# Minibinder variants against a GNAT family N-acetyltransferase

The target was a GNAT family N-acetyltransferase from Actinomycetota.

Target sequence: MSFELVVGPPPLADYVRLRADSGLSPKSEEQAAGALANSWRWCHVLSDGAVVGMGRVLGDGGWYFHIADMATLPTYQGRGIGRAILEWLIAEIRTHAPADPYITLMADGPGRPLYRKLGFVETAPHSLGMRLPV

Starting binder sequence: MSRRRTVEIEERILYDRDAGTETTVYDLIIRTGDREQVLAIELPPPPKVSPAERERLVRVVAEVAAALA

Modelled complex:
Amino acid sequence: MSFELVVGPPPLADYVRLRADSGLSPKSEEQAAGALANSWRWCHVLSDGAVVGMGRVLGDGGWYFHIADMATLPTYQGRGIGRAILEWLIAEIRTHAPADPYITLMADGPGRPLYRKLGFVETAPHSLGMRLPV
Amino acid sequence: MSRRRTVEIEERILYDRDAGTETTVYDLIIRTGDREQVLAIELPPPPKVSPAERERLVRVVAEVAAALA
Repeated sequence: MSFELVVGPPPLADYVRLRADSGLSPKSEEQAAGALANSWRWCHVLSDGAVVGMGRVLGDGGWYFHIADMATLPTYQGRGIGRAILEWLIAEIRTHAPADPYITLMADGPGRPLYRKLGFVETAPHSLGMRLPV
Repeated sequence: MSRRRTVEIEERILYDRDAGTETTVYDLIIRTGDREQVLAIELPPPPKVSPAERERLVRVVAEVAAALA
């Protein structure tokens, strides 16, 4: 099986679709436009002529980076696409950050094995992830 | 009528999981008025090209894009 990682954000329609089809909360077109335009780095993955995966980094370009919107369509999971996205995003941070980047993410259950394999560790109990429910 | 030309560089990585290969491709997207041409430039993968040689090749791609603009 082959696929292409394309540097840059996916088209807006594909971003919205990937979130919905991967079980992530829906976002409006205005929210999506902000994510597509204002993220530090993006990539998306093409297979069979369609966008089937994506991922992005939020960050200041200095030291604080957050990986978000990791999504691969269910029928394309288990094929190394998520790993390729994550490896590329981490490599971008390591290449372009001046030193000692702090790289974070919020890991749902299905993603945790991949994140652990690439060296992510849980910050609990020393630090806890916290969310403001709005 | 229009002689304005722009060149964009788009990076792709082709993953062939059966062959175990990753191929970096730069697309030079050349737009003249309403016309578009794409020149795809594949970089040799490691270990055939050292990291320093890859950086040099990337700079050459940028110079070609600038020359075509």

All structures and binding effects were computed rather than measured, and may be mistaken.

## 1. R12W, R17I

Together, R12W and R17I were predicted to diminish binding sharply. On the binder's first strand, Arg12 had formed a salt bridge with target Glu4 and rested against Val6. In the following loop, Arg17 had made a backbone hydrogen bond with target Met1. The variant could not be placed reliably on the target, and neither mutation could be blamed individually. The starting design remained the incumbent.

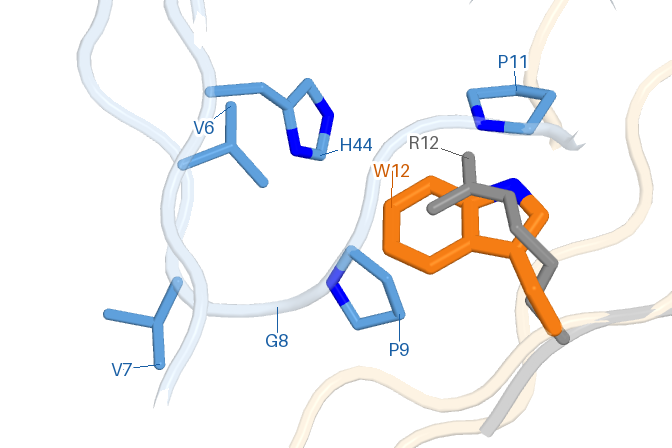
R12W near target Val6, Val7 and His44, with the old binder laid onto the new pose (old side chain gray, new one orange, target residues blue). These views use one predicted model apiece and draw its polar contacts as dashes; only those that persist from model to model count as bonds in the text.

## 2. V58R

Predicted affinity rose with V58R. Val58, in the binder's helix, had made no lasting contact, whereas the longer, positively charged arginine formed a salt bridge with target Glu92. Binder Glu55 also gained a hydrogen bond to target His96. These contacts probably anchored the helix, and the variant became the incumbent.

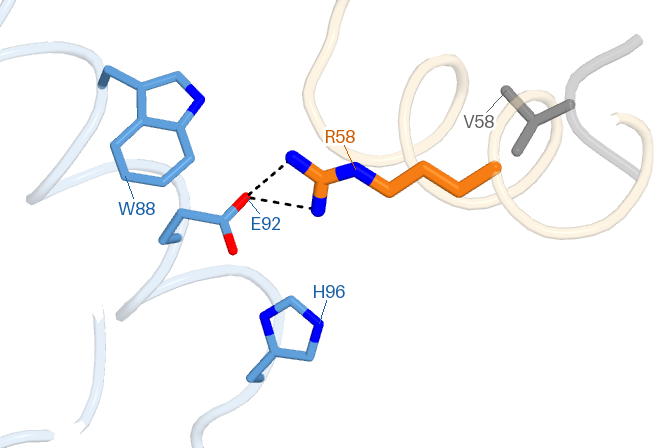
V58R beside target Trp88, Glu92 and His96.

## 3. R17E, L57Q, V60R

With R17E, L57Q and V60R, predicted affinity fell steeply. In the incumbent, binder Arg17 lay against target Phe3 and hydrogen-bonded to the backbones of Met1 and Arg79. Binder helix residues Leu57 and Val60 had no consistent target contacts, so suspicion fell on the loop, although the helix mutations could have disturbed the binder's fold. No dependable binding mode emerged, and the mutations were dropped.

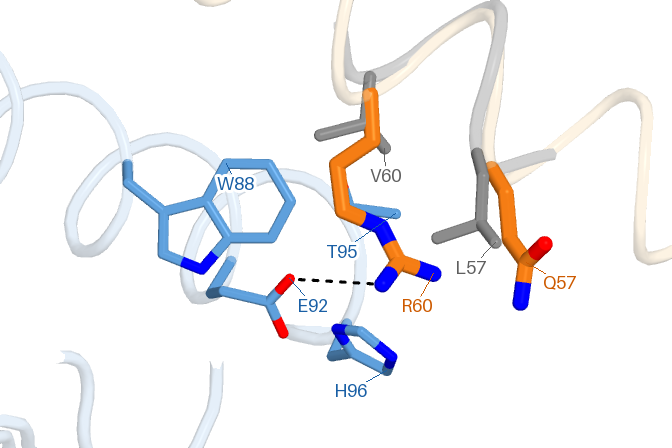
V60R and L57Q with target Trp88, Glu92 and His96, the old binder overlaid on the new pose.

## 4. R17E

R17E alone was predicted to diminish binding severely. Reversing this loop charge was enough to leave the binder's placement uncertain, so it could have accounted for the previous result too. Glutamate may have suited the site poorly because its side chain cannot donate a hydrogen bond to the backbone of target Arg79, as arginine can. The incumbent stood.

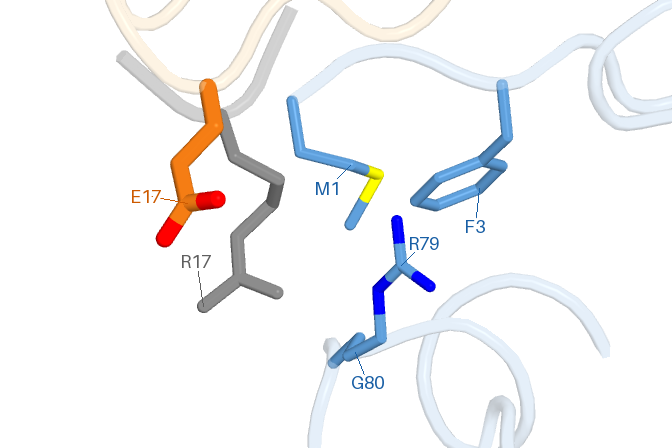
R17E among target Met1, Phe3, Arg79 and Gly80.

## 5. E11S, R17W, R58N

Combining E11S, R17W and R58N brought a large fall in predicted affinity. Binder Glu11 had paired its backbone with target Val7 and leaned on that residue. The other mutations removed the arginines that reached target Arg79 and Glu92. With strand, loop and helix all altered and no trustworthy complex to inspect, the causes could not be separated. None was kept.

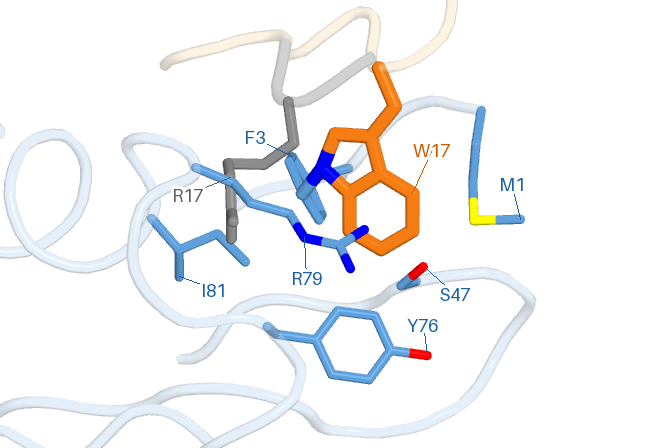
R17W near target Met1, Phe3 and Arg79, with the old binder superposed on the new pose.

## 6. E11I, P51V

Predicted affinity fell far below the incumbent's with E11I and P51V, and both were discarded. Binder Glu11 had paired with target Val7, while Pro51 in the binder's helix only grazed target Ala91 and Thr95. Isoleucine usually suits a strand and can make the same backbone bonds, so these contacts did not explain why the variant lacked a settled position.

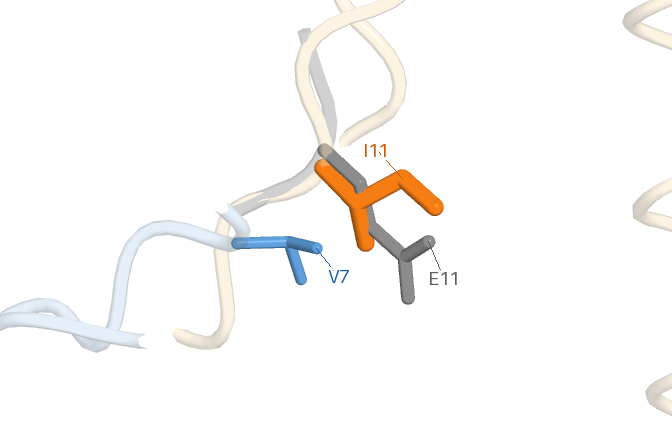
E11I next to target Val7.

## 7. R17W, R58L

The pair R17W and R58L was predicted to diminish binding greatly. Leucine could not keep the salt bridge to target Glu92, and rigid, bulky tryptophan may have fitted poorly beside target Phe3 and Arg79. The modelled complex was too uncertain to confirm either explanation, and the incumbent was retained.

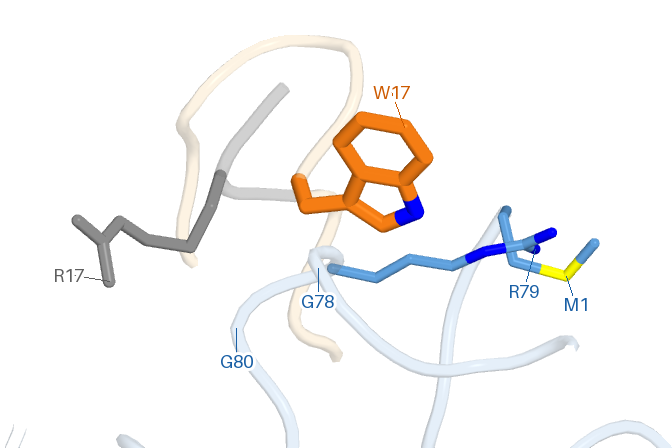
R17W with target Met1, Gly78, Arg79 and Gly80, the old binder laid onto the new pose.

## 8. R17K, D18F, E55D

A steep fall in predicted affinity followed R17K, D18F and E55D. Binder loop residue Asp18 had hydrogen-bonded to the backbone of target Met1, and binder Glu55 had contacted target Thr95 and His96. Phenylalanine lacks a polar side chain, while lysine and aspartate preserve charge but change reach and bonding geometry. Any of these differences might have mattered, as no reliable arrangement was found. The variant was set aside.

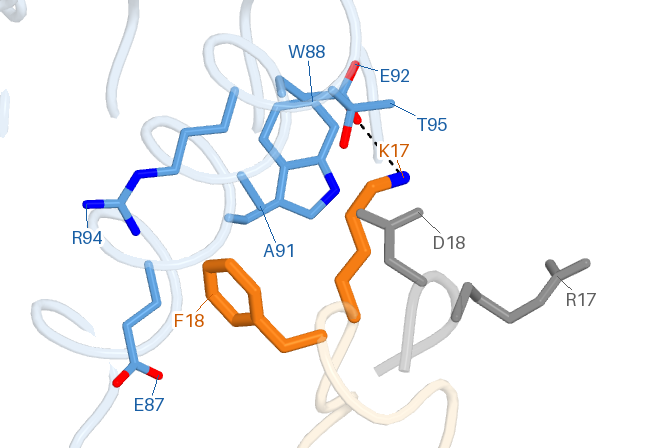
R17K and D18F near target Glu87, Trp88 and Glu92, with the old binder overlaid on the new pose.

## 9. Y15I, R17Q

Y15I with R17Q was predicted to boost binding. On the binder's first strand, Ile15 kept the backbone pairing and packing with target Phe3 but lost tyrosine's contacts with target Leu5 and Ala84. Binder Gln17 preserved the hydrogen bonds to target Met1 and Arg79 and nestled against Met1 as well as Phe3, suggesting that a neutral donor sufficed. Binder Glu55 also settled against target His96. Neither mutation was tested alone, and both joined V58R in the incumbent.

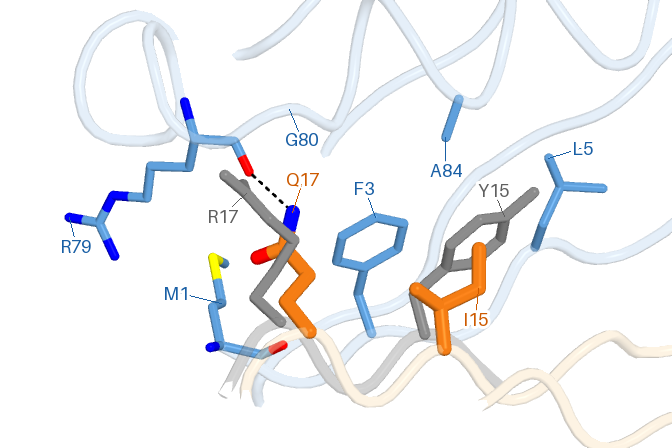
Y15I and R17Q with target Met1, Phe3, Leu5, Arg79 and Ala84.

## 10. I13H, I15V, D16Y

Predicted affinity fell heavily when I13H, I15V and D16Y were introduced. Binder Ile13 and Ile15 had paired with and packed against target Leu5 and Phe3, respectively, while binder Asp16 only brushed target Met1 and Ser2. A more polar histidine and a smaller valine plausibly weakened this hydrophobic face, though the new placement was unreliable. The incumbent stayed.

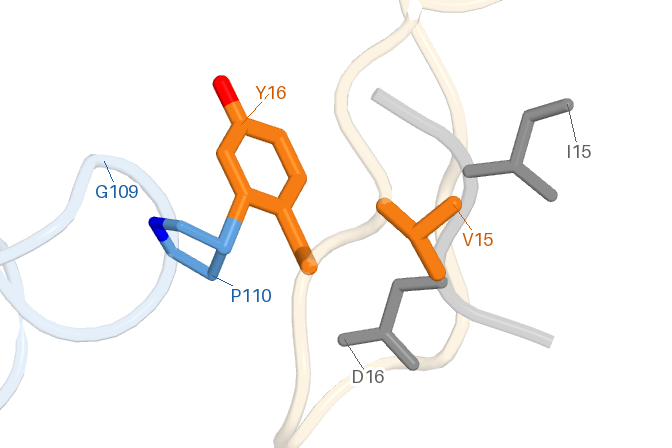
D16Y and I15V near target Gly109 and Pro110, with the old binder superposed on the new pose.

## 11. R12G, L14A

R12G and L14A were predicted to diminish binding drastically. Both binder side chains had met target Glu4, Arg12 through a salt bridge and Leu14 through packing. Truncation removed the groups responsible, and flexible glycine may also have loosened the strand. The variant had no well-defined binding mode and was dropped.

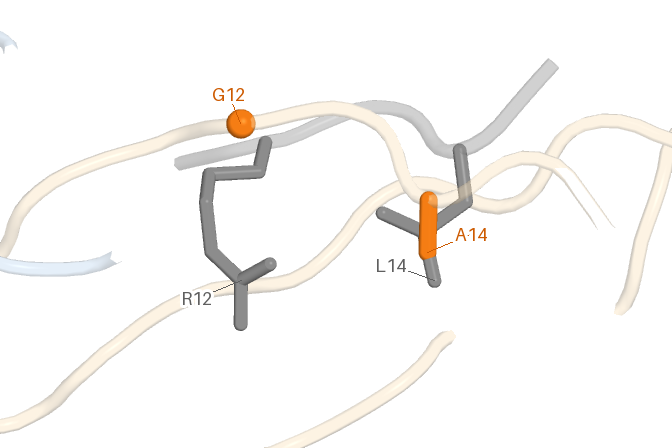
L14A and R12G, with the old binder laid onto the new pose and no target residue near enough to draw.

## 12. E10W, Q17L, D18W

With E10W, Q17L and D18W, predicted affinity fell. Binder Trp10 lay against target Val6 as glutamate had, and binder Trp18 made fuller contact with target Met1. Binder Leu17 retained the backbone bond and packing of glutamine but lost the hydrogen bond to target Arg79. That loss was a plausible cause, although the tryptophans might have contributed. None was carried forward.

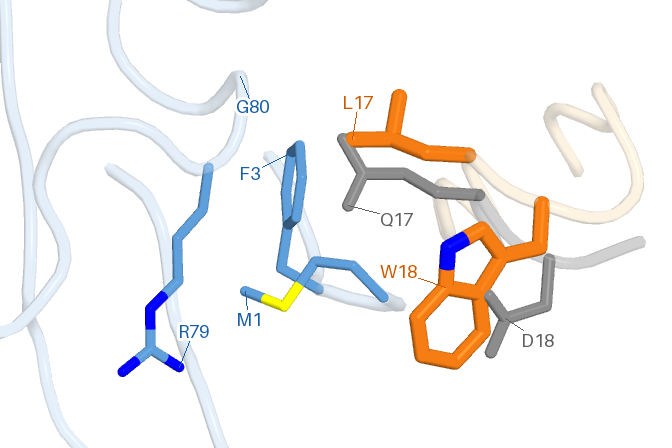
Q17L and D18W beside target Met1, Phe3 and Arg79.

## 13. E10A, E11P, R58N

The combination of E10A, E11P and R58N was predicted to diminish binding strongly. Proline lacks a backbone amide hydrogen and probably disrupted pairing with target Val7. Alanine offered less surface to target Val6, and asparagine had no charge to match target Glu92. No credible complex was obtained, and the incumbent held.

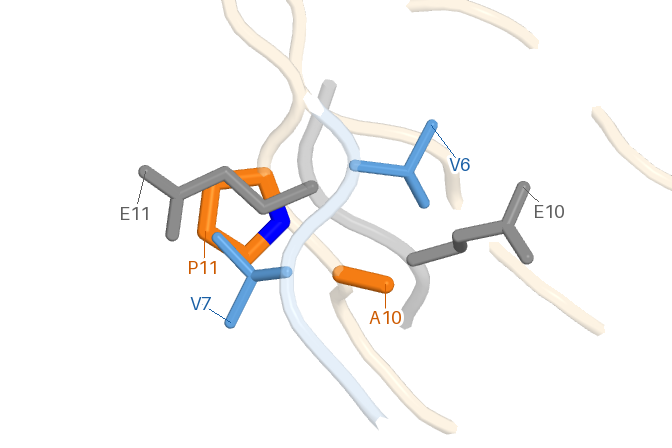
E11P and E10A alongside target Val6 and Val7.

## 14. E10Q, V25I, P46K

Predicted affinity rose sharply with E10Q, V25I and P46K. Binder Gln10 still rested on target Val6, Ile25 on the binder's second strand just reached target Glu4, and binder loop position 46 remained without a stable contact. Packing against Glu4 shifted from binder Leu14 to Arg12. Removing a negative charge near Glu4 may have helped, but these modest changes did not explain so large a gain. All three mutations entered the incumbent.

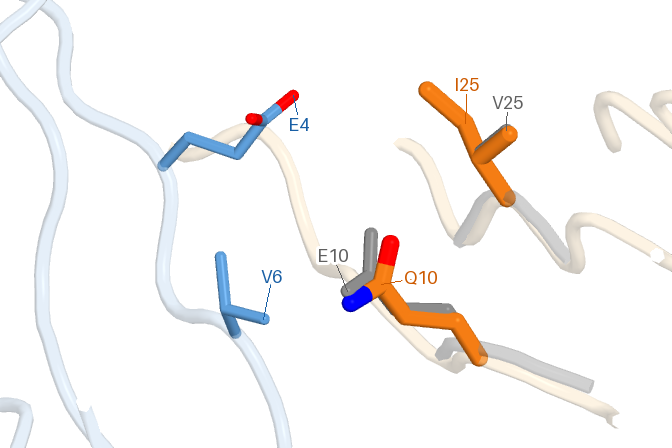
E10Q and V25I with target Glu4 and Val6.

## 15. E11Q, I13R, D16P

Introducing E11Q, I13R and D16P produced a large fall in predicted affinity. Arginine put a charge where binder Ile13 had met hydrophobic target Leu5, and proline may have distorted the strand's end. Glutamine, opposite target Val7, was chemically the mildest change. The binder's position was too doubtful to assign blame, and the variant was rejected.

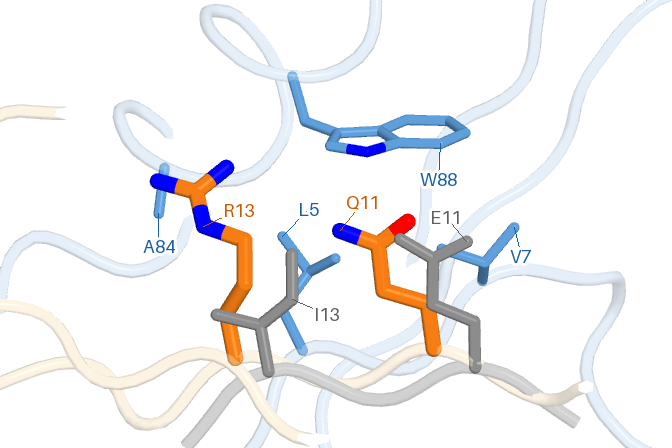
I13R and E11Q near target Leu5, Val7, Ala84 and Trp88.

## 16. L14Y

L14Y left predicted affinity essentially unchanged. Binder Leu14 had only skimmed target Ser2, Phe3 and Glu4, whereas tyrosine lay against Ser2 and hydrogen-bonded to it. The new bond may have done little more than replace bonds to water. The incumbent kept leucine.

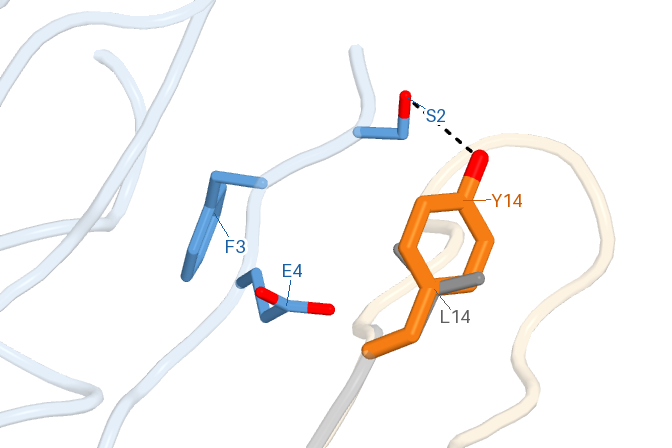
L14Y opposite target Ser2, Phe3 and Glu4.

## 17. R58Y

R58Y was predicted to diminish binding. Tyrosine lost the salt bridge to target Glu92 and found no lasting partner. Binder Leu14 and Pro51 gained packing against target Glu4 and Thr95, but binder Arg12 and Ile13 lost theirs against target Glu4 and Leu5. This single mutation supported the value of Arg58, which was retained.

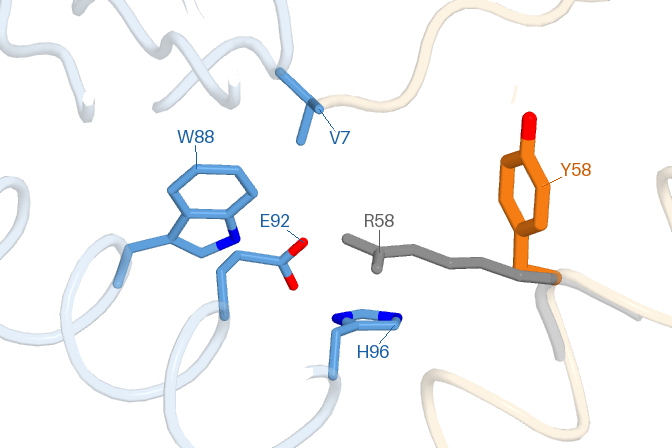
R58Y with target Val7, Trp88, Glu92 and His96.

## Final design and target preferences

Variant 14 was the best overall, with predicted affinity far above that of the start. It carried E10Q, Y15I, R17Q, V25I, P46K and V58R.

Final binder sequence: MSRRRTVEIQERILIDQDAGTETTIYDLIIRTGDREQVLAIELPPKPKVSPAERERLRRVVAEVAAALA

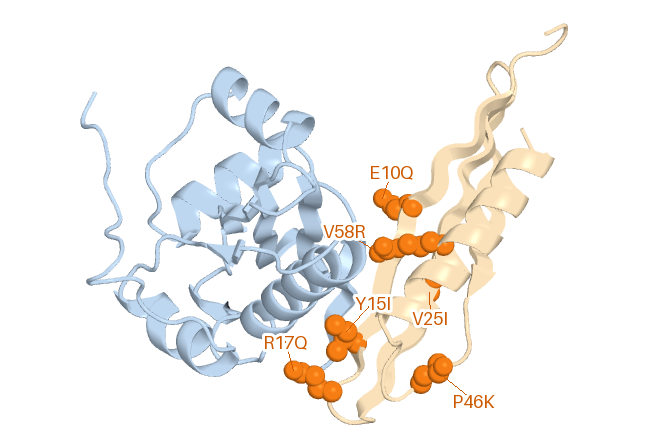
The final complex, with the target pale blue, the binder pale orange and side chains that differ from the start shown as orange spheres.

The predictions favored a binder strand and loop paired along the target's N-terminal segment, with binder positions 11, 13, 15 and 17 bonded backbone to backbone with target Val7, Leu5, Phe3 and Met1. Hydrophobic isoleucines suited positions 13 and 15, and arginine at 12 complemented target Glu4. At 17, the preferred design had glutamine, a neutral donor that reached the backbone of target Arg79. Binder Gln10 and Asp18 flanked this stretch, meeting target Val6 and Met1, while position 14 accepted leucine or tyrosine.

On the binder's helix, the predictions favored arginine at 58 opposite target Glu92, supported by binder Glu55 against target Thr95 and His96. The clearest things to avoid were glutamate at 17 and tyrosine in place of Arg58, each tested alone. Proline or glycine in the pairing strand, polar or charged residues at 13, and hydrophobic residues at 17 also looked unfavorable, though only in variants carrying other mutations.